# Designing a minibinder against a TorD family chaperone

The target is a molecular chaperone TorD family protein from the Terrabacteria group.

Target sequence: MNDTILSIKEEATGREVAYALLGRLFERELGVEDALSIGGGEGGHALRAFAQAGIAPESANRVAATLVACDEGLVERVAIEYARLFCGHDRIYANASCWLSDRPRLMGDAWRDVLDCYHDEGLVPREEDIWLADHVGAELYFASVLSGRVARSGSANTANSFPDVLVNYLGTHVMTWIPRFFDRVAADPRAEFYADAARVGSEFLRVDAQMLGIDVCLAGLEGRIEEVRR

Starting binder sequence: MKLYLVFGKDPNNHNGRVFDEDGKQVGYVKDYLFPLVIFVQYEDEIYSFFFPKSYTREELAEEFAKKLSEAIGEEVETEVIIR

The two are predicted to dock like this:
């Protein structure tokens, strides 16, 4: 426990950047300016750090290279890939309610549970984003927010609950389905850019769960493979 | 059946929500780089439909009703609401 809490605080800034990067990559399509800003900034730094740490190094380097070389033609190709993977008839569902319910659901129990968590932490989704509260992008962004709170809590706040809130959140709302989501994307023959991004995400989440002492529940989620293919 | 497509006042923001007659949200409209996409739950399925970005909100609502009607085998009417 104490070693885990110290590790959480020591790694919190890096975790904040990592979750923000992964959340943004899957939240929506990339425009040219977004891609260049991410690749040339803290996101690119995070990808190179992943590669140096052995976290999906070939994939991390390809994602970084794509982002810094982005132009309108590449944006079009990646946007088409996004639509085929996440929006079309044979899509991979990107919401927790589709993965954690007995059938794919919009705004199911998982959605309500995570929305309540956001509200408990003082976050109110925009009206046009309420149904997306359990989207992979939103849940990863919230992990980034919680990591940032840990990073800025300082030693004078050692009794505060921020590390416990982060660990409980990750164990309840992220590690229960998002590793499986990333694995499914990485294995999809339609995926190229997003396969690399998902492999980075999958390996990062497993490393982070191990560092935080969180069990990744893959066996229960594998029993829902037929739901995912719908 | 009748569904309501609710949009904000900014005409350049095509994101929206889809409600049924009981006021329950059953879907949403997403404004992507190239298509508009409507996701809607009907019974145990989540349908998705692609539309050109050039559609007006009324054209979108009309074509959505037509496509959903074909998919589920029922008459669908739609109404646009701006708030």

Nothing here is measured experimentally: all structures and binding effects are computational predictions.

## 1. Q41L+R83K

The binder's Gln41, on strand 4, rests against target Arg105 and Leu106 and hydrogen-bonds to the Leu106 backbone. Its terminal Arg83 forms a salt bridge with target Glu127.

Benchmarked against the starting design, this variant ranks far lower for predicted binding and has no reliable pose. Leucine cannot make a side-chain hydrogen bond, which may matter, but the two changes cannot be separated. The starting design remains the current lead.

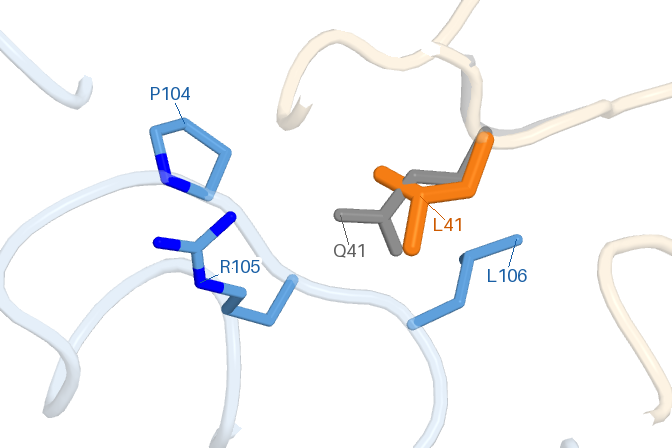
Q41L overlaid on the lead's pose near target Pro104, Arg105 and Leu106, with the old side chain gray, the new one orange and target residues blue. These views use one predicted model apiece and draw its polar contacts as dashes; some don't hold up in repeat predictions, and the text doesn't count them.

## 2. Y28K+I46L

Binder Tyr28, on strand 3, lies against target Leu106, Trp131 and Leu132. On strand 5, Ile46 makes a backbone hydrogen bond to target Arg91 and contacts Tyr93 and Pro104 through Leu106.

Introduce Y28K+I46L and predicted binding declines steeply, with no dependable placement. Lysine may suit the hydrophobic patch poorly, and leucine lacks the beta branching that favors strands.

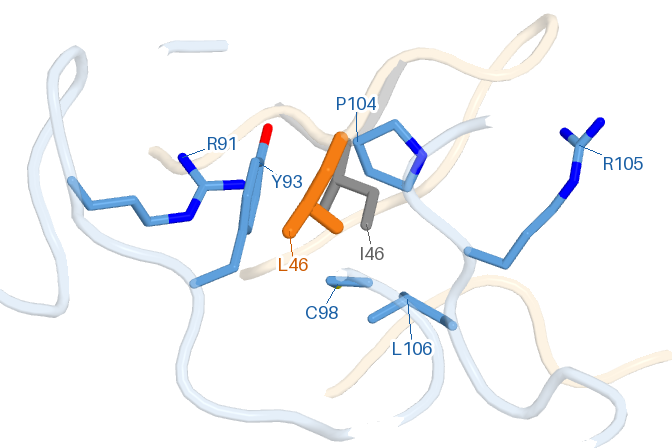
I46L overlaid on the lead's pose near target Arg91, Tyr93 and Pro104 through Leu106.

## 3. Q25K+L33I

Both positions lie in binder loops. Gln25 touches target Met107, while Leu33 contacts target Glu29 and hydrogen-bonds to it through the backbone.

This variant is predicted to bind much more loosely than the current lead, and its pose is uncertain. A charge beside methionine or a branch crowding the loop backbone could be responsible.

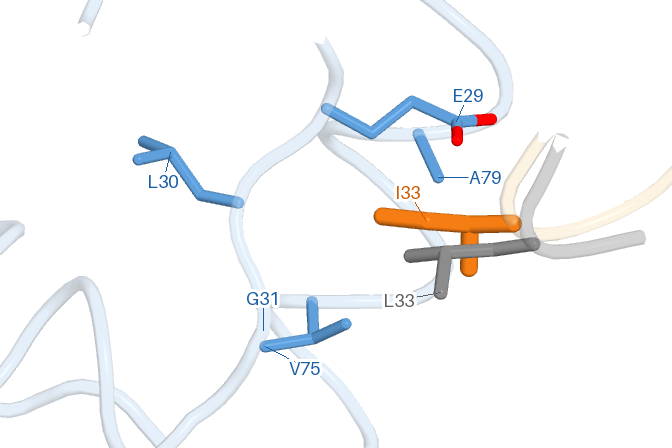
L33I overlaid on the lead's pose near target Glu29, Leu30, Val75 and Ala79.

## 4. F39I+D44E

Binder Phe39, on strand 4, sits against target Cys87 and Arg91. Asp44, in a loop, pairs with target Arg105.

With F39I+D44E applied, predicted binding is reduced. Glu44 forms salt bridges to both target Arg103 and Arg105, but Ile39 only grazes target Leu106. Binder Arg17, Gln25 and Leu33 also lose packing against target Trp131, Met107 and Glu29, respectively. The extra salt bridge apparently cannot offset these losses.

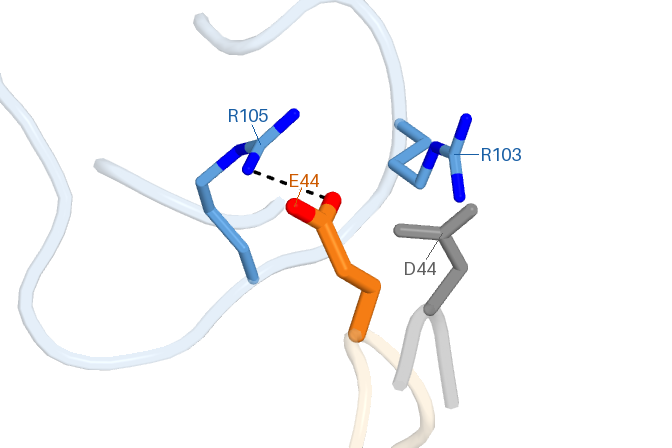
D44E with target Arg103 and Arg105.

## 5. Y28R+S48I

Binder Tyr28 covers the target's hydrophobic patch around Trp131. Ser48, on strand 5, hydrogen-bonds to target Arg91 and the Cys87 backbone.

After Y28R+S48I, the binder is expected to hold the target far more loosely than the current lead does, and no convincing pose emerges. Charge at position 28 may again be unwelcome, though replacing the serine hydroxyl with a bulky nonpolar group could also explain it.

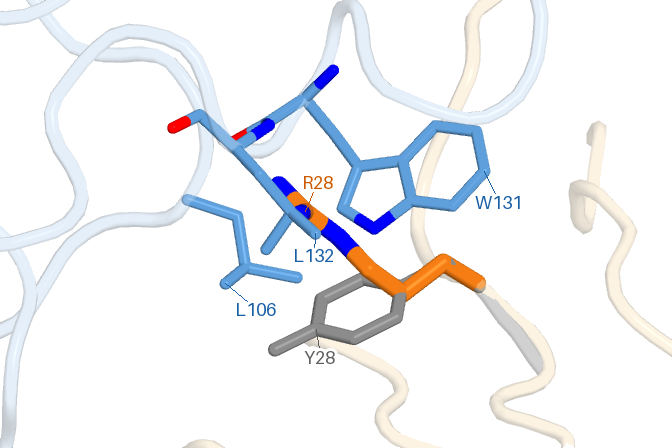
Y28R overlaid on the lead's pose near target Leu106, Trp131 and Leu132.

## 6. Q25Y+Q41F

Binder Gln25 touches target Met107, and Gln41 hydrogen-bonds to the neighboring Leu106 backbone. Both become aromatic.

Compared with the current lead, the variant ranks far lower for predicted binding, without a settled pose. Losing the Gln41 amide is a plausible cause, so this says little about rings at position 25.

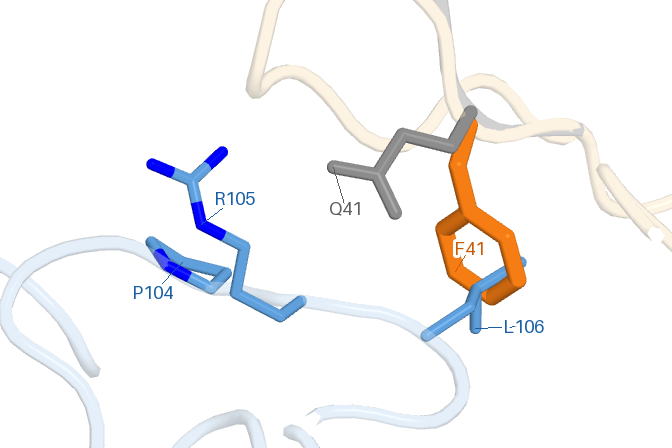
Q41F overlaid on the lead's pose near target Pro104, Arg105 and Leu106.

## 7. F50W

Binder Phe50, on strand 5, lies over target Ala83, Cys87 and Gly88.

Introduce F50W and the prediction is a large decline in binding. Yet tryptophan retains all these partners and adds a hydrogen bond to the Cys87 backbone. The contacts do not explain the decline, though the larger ring may be hard to accommodate.

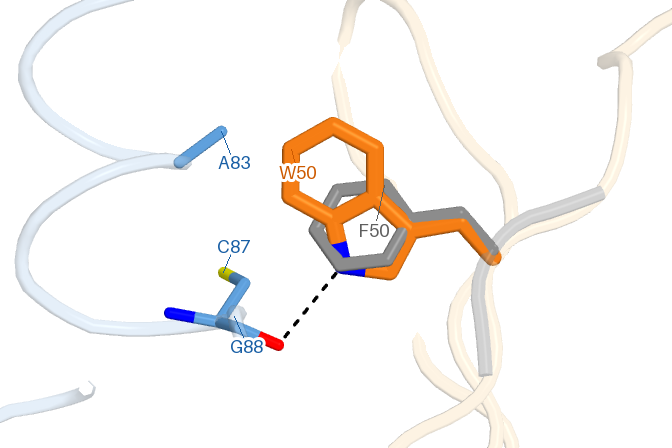
F50W with target Ala83, Cys87 and Gly88.

## 8. G16I+I46M

Binder Gly16, on strand 2, just brushes target Trp131. Ile46 nestles against target Tyr93 and the Pro104 to Leu106 loop.

Modelled binding is much looser than the current lead's, and the binder cannot be placed reliably. Isoleucine may not fit where glycine does, or flexible methionine may fill the Ile46 site poorly.

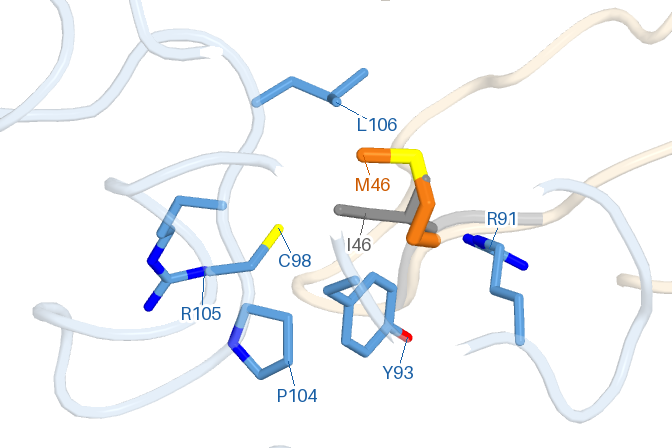
I46M overlaid on the lead's pose near target Arg91, Tyr93 and Pro104 through Leu106.

## 9. D44R+F50H

Binder Asp44 pairs with target Arg105, and Phe50 covers the target surface around Cys87.

With D44R+F50H applied, binding is predicted to weaken. Arg44 lies against target Arg103, bringing like charges together. His50 contacts target Cys87 and hydrogen-bonds to its backbone but loses Ala83 and Gly88, while binder Ser48 loses its hydrogen bond to target Arg91. Repulsion and poorer packing may both contribute.

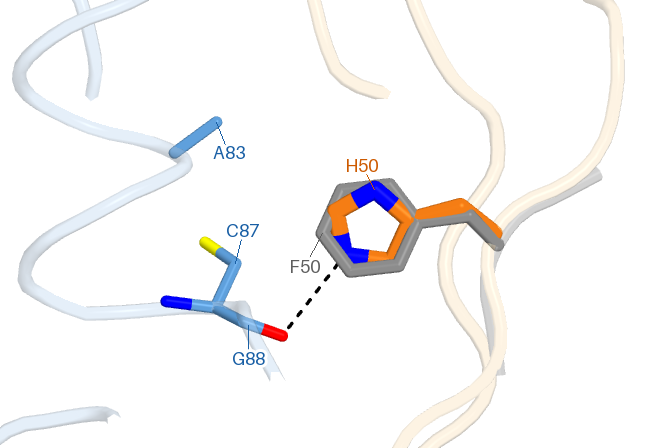
F50H with target Ala83, Cys87 and Gly88.

## 10. R17A+Y32R

Binder Arg17, on strand 2, forms a salt bridge with target Glu127 and leans on Trp131. Tyr32, in a loop, contacts target Glu29, Tyr82 and Cys87.

After R17A+Y32R, the predicted grip is looser than the current lead's. Ala17 makes no lasting contact, and Arg32 gains a salt bridge to target Glu29 but loses Tyr82. Binder Lys30 gains a hydrogen bond to the target's Glu27 backbone, while Phe50 leaves target Ala83. The new polar contacts seem insufficient compensation.

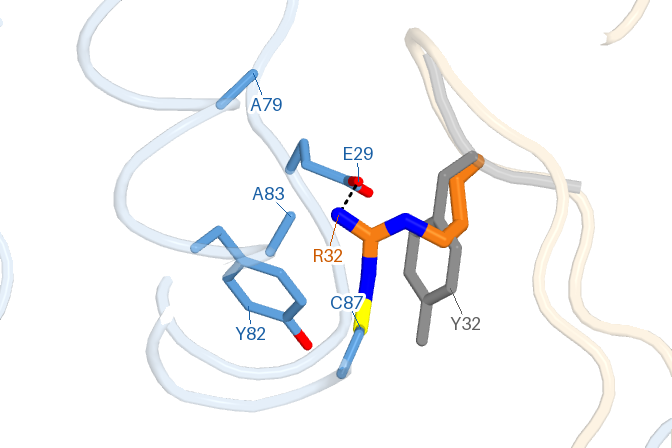
Y32R with target Glu29, Tyr82 and Cys87.

## 11. R17K+F39H

Binder Arg17 engages target Glu127 and Trp131, while Phe39 meets target Cys87 and Arg91.

Set against the current lead, this variant ranks far lower for predicted binding and lacks a trustworthy pose. Lysine keeps the charge but not arginine's flat guanidinium group, and histidine makes position 39 more polar. Either could matter.

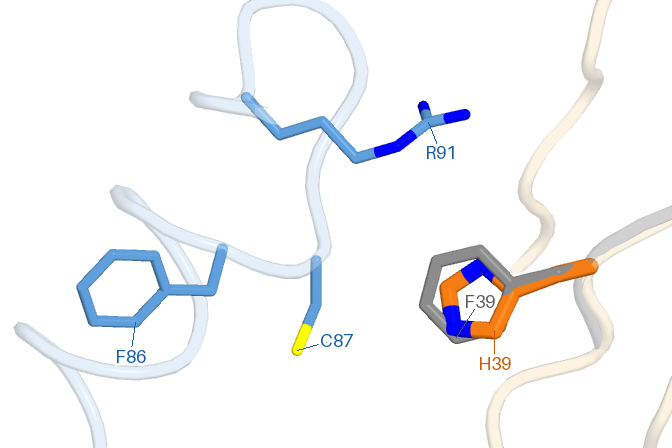
F39H overlaid on the lead's pose near target Phe86, Cys87 and Arg91.

## 12. G27E+Q41R

Binder Gly27, on strand 3, grazes target Leu106, whose backbone hydrogen-bonds with binder Gln41.

Introduce G27E+Q41R and computed binding falls sharply, leaving the pose unresolved. Arginine may be repelled by target Arg103 and Arg105, and glutamate may crowd Leu106.

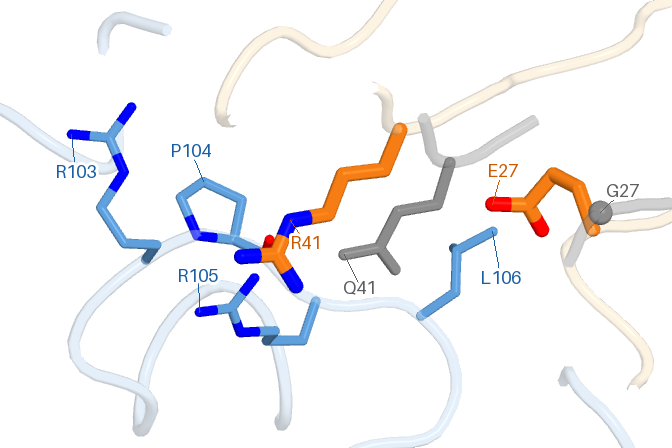
Q41R and G27E overlaid on the lead's pose near target Arg103 through Leu106.

## 13. Y55F

Binder Tyr55 sits in a loop with no persistent target contact. The change removes only its hydroxyl.

The variant is predicted to bind far more loosely than the current lead, with no credible pose. Interface contacts offer no explanation. An effect on the binder's fold or a fragile prediction is possible, which urges caution in interpreting the other lost poses.

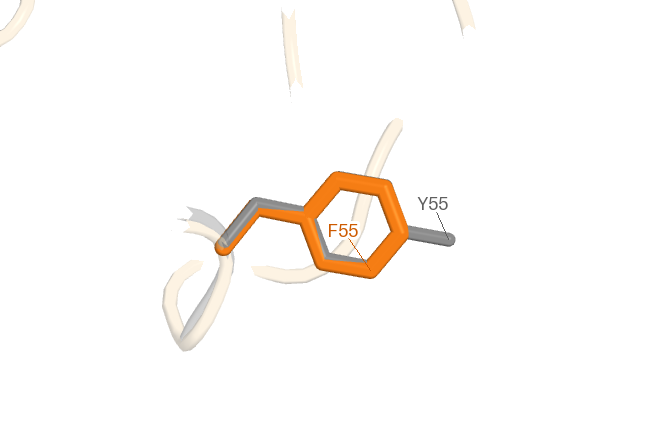
Y55F overlaid on the lead's pose, with no target residue close enough to draw.

## 14. Q25F+P35M

Binder Gln25 touches target Met107. Pro35, also in a loop, has no lasting target contact.

With Q25F+P35M applied, predicted binding is enhanced, and this variant becomes the current lead. Phe25 reaches target Leu106, Met107 and Trp131, while Met35 meets target Ala83. Both plausibly bury more hydrophobic surface, but neither can be credited alone. Tyrosine at position 25 appears earlier only alongside Q41F, so it offers no clean comparison.

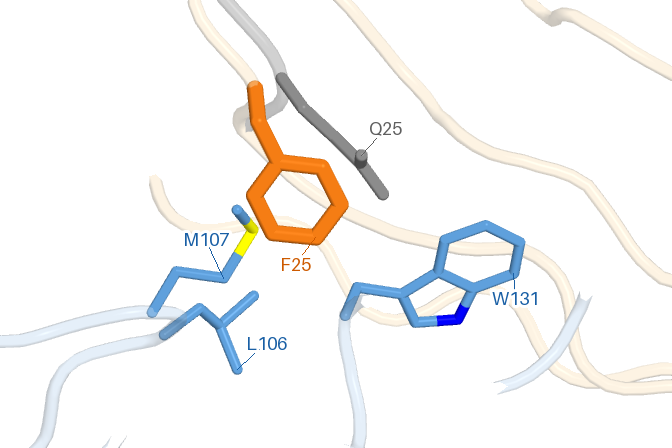
Q25F with target Leu106, Met107 and Trp131.

## 15. F34Y

In the current lead, the binder's loop residue Phe34 rests on target Val75, Glu76 and Ala79.

After F34Y, the binder is expected to hold on about as tightly as the current lead does. Tyr34 keeps target Glu76 and Ala79 but loses Val75. The hydroxyl seems tolerated without adding anything, and the change is not carried forward.

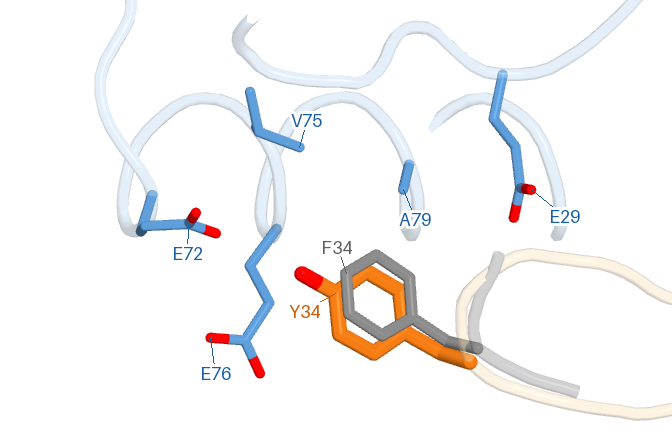
F34Y with target Glu29, Val75, Glu76 and Ala79.

## 16. F50L

Binder Phe50 now contacts target Cys87 and Gly88.

Benchmarked against the current lead, F50L ranks higher for predicted binding and takes its place. Leu50 touches only target Cys87, but contacts shift elsewhere. Binder Tyr32 gains target Arg28, Met35 gains Cys87, and the Phe34 backbone hydrogen-bonds to Glu29. Meanwhile, binder Phe25, Phe34 and Phe39 lose target Leu106, Glu76 and Cys87, respectively.

A compact nonpolar side chain may let the neighboring loop settle closer, consistent with the poorer predictions for bulky tryptophan and the variant carrying polar histidine.

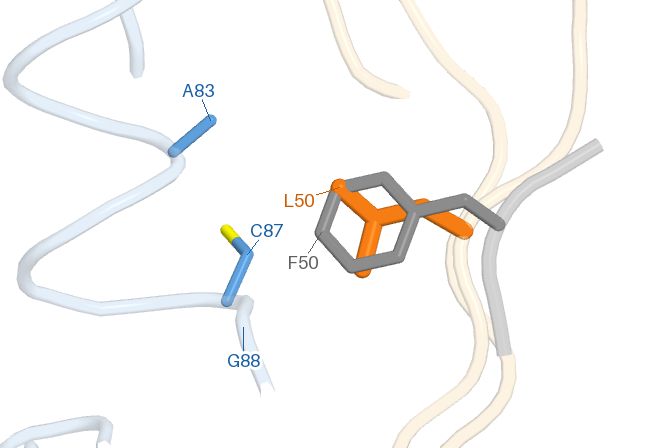
F50L with target Ala83, Cys87 and Gly88.

## 17. F34W+R83L

Binder Phe34 contacts target Glu29, Val75 and Ala79, with a backbone hydrogen bond to Glu29. Arg83 lies against target Glu127 and forms a salt bridge with it.

Introduce F34W+R83L and predicted binding declines, so the current lead stands. Trp34 preserves the old contacts, whereas Leu83 has no stable partner. The lost salt bridge is the likelier cause, though it is not tested alone.

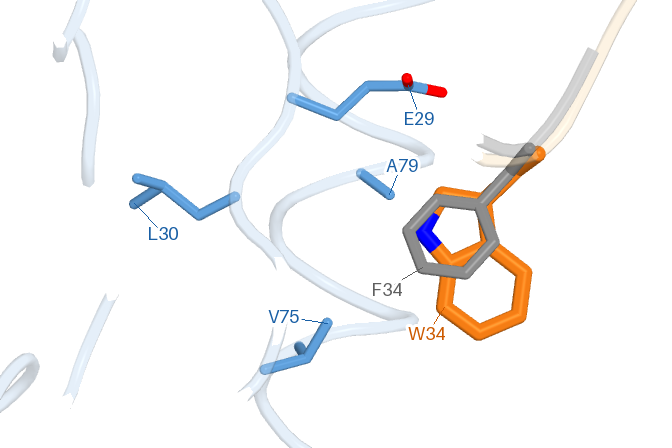
F34W with target Glu29, Leu30, Val75 and Ala79.

## 18. F39M+L50I

Binder Phe39 now contacts target Arg91, and Leu50 contacts target Cys87.

This variant is predicted to bind more tightly than the current lead and replaces it. Met39 lightly brushes target Phe86, Cys87, Arg91 and Leu106, while Ile50 retains Cys87. Binder Asn13 gains a hydrogen bond to target Glu128, which Asn15 also touches, but Ser48 loses hydrogen bonds to target Arg91 and the Gly88 backbone.

Flexible methionine may adapt better than isoleucine or histidine at position 39, and beta-branched Ile50 may suit its strand. Their separate contributions are unknown.

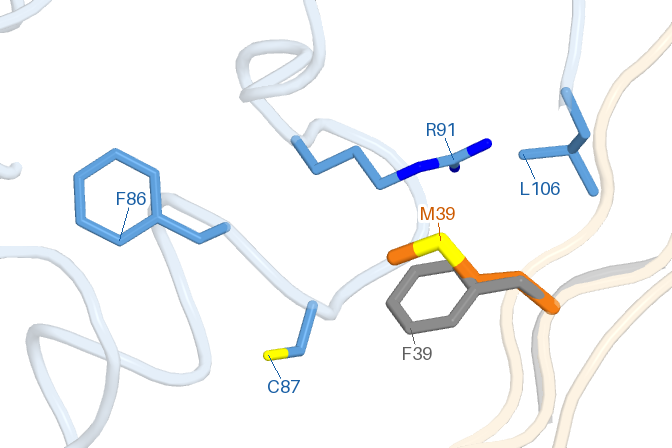
F39M with target Phe86, Cys87, Arg91 and Leu106.

## What the predictions favor

The best design carries Q25F+P35M+F39M+F50I. It ranks far above the start for predicted binding, with a confidently modelled interface.

Final binder sequence: MKLYLVFGKDPNNHNGRVFDEDGKFVGYVKDYLFMLVIMVQYEDEIYSFIFPKSYTREELAEEFAKKLSEAIGEEVETEVIIR

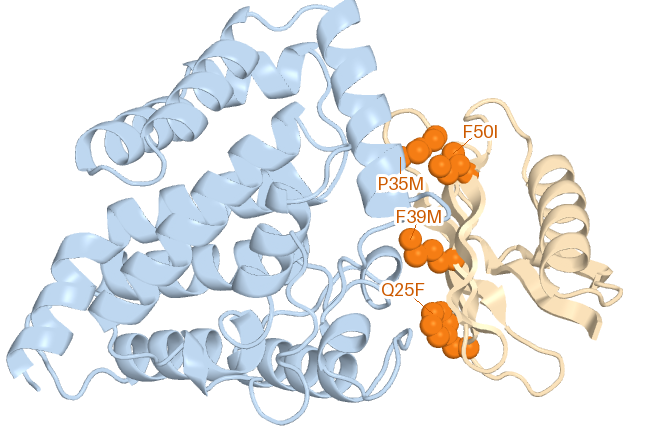
The final complex, with the target pale blue, the binder pale orange and side chains that differ from the start as orange spheres.

The predictions favor nonpolar coverage of two target regions. Around target Met107, Trp131 and Leu132, the binder uses aromatic Phe25 and Tyr28. Around target Cys87, it uses Tyr32, Met35, Val37 and a compact aliphatic residue at position 50, with Met39 nearby. Binder position 34 covers target Val75 and Ala79, where phenylalanine and tyrosine fare alike.

Polar contacts frame these patches. Binder Arg17 pairs with target Glu127, Asn13 bonds to Glu128, and Gln41 and Ser48 bond to the Leu106 and Cys87 backbones. The binder's backbone engages target Glu29 at positions 33 and 34, and Arg91 at Ile46, whose side chain fits against the target's Pro104 to Leu106 loop.

Although the evidence comes mostly from paired changes, the predictions favor keeping binder Arg17, Tyr28, Gln41, Ile46 and Arg83. They argue against positive charge facing target Arg103 and Arg105, charged residues on the hydrophobic patch at Trp131, and tryptophan at binder position 50.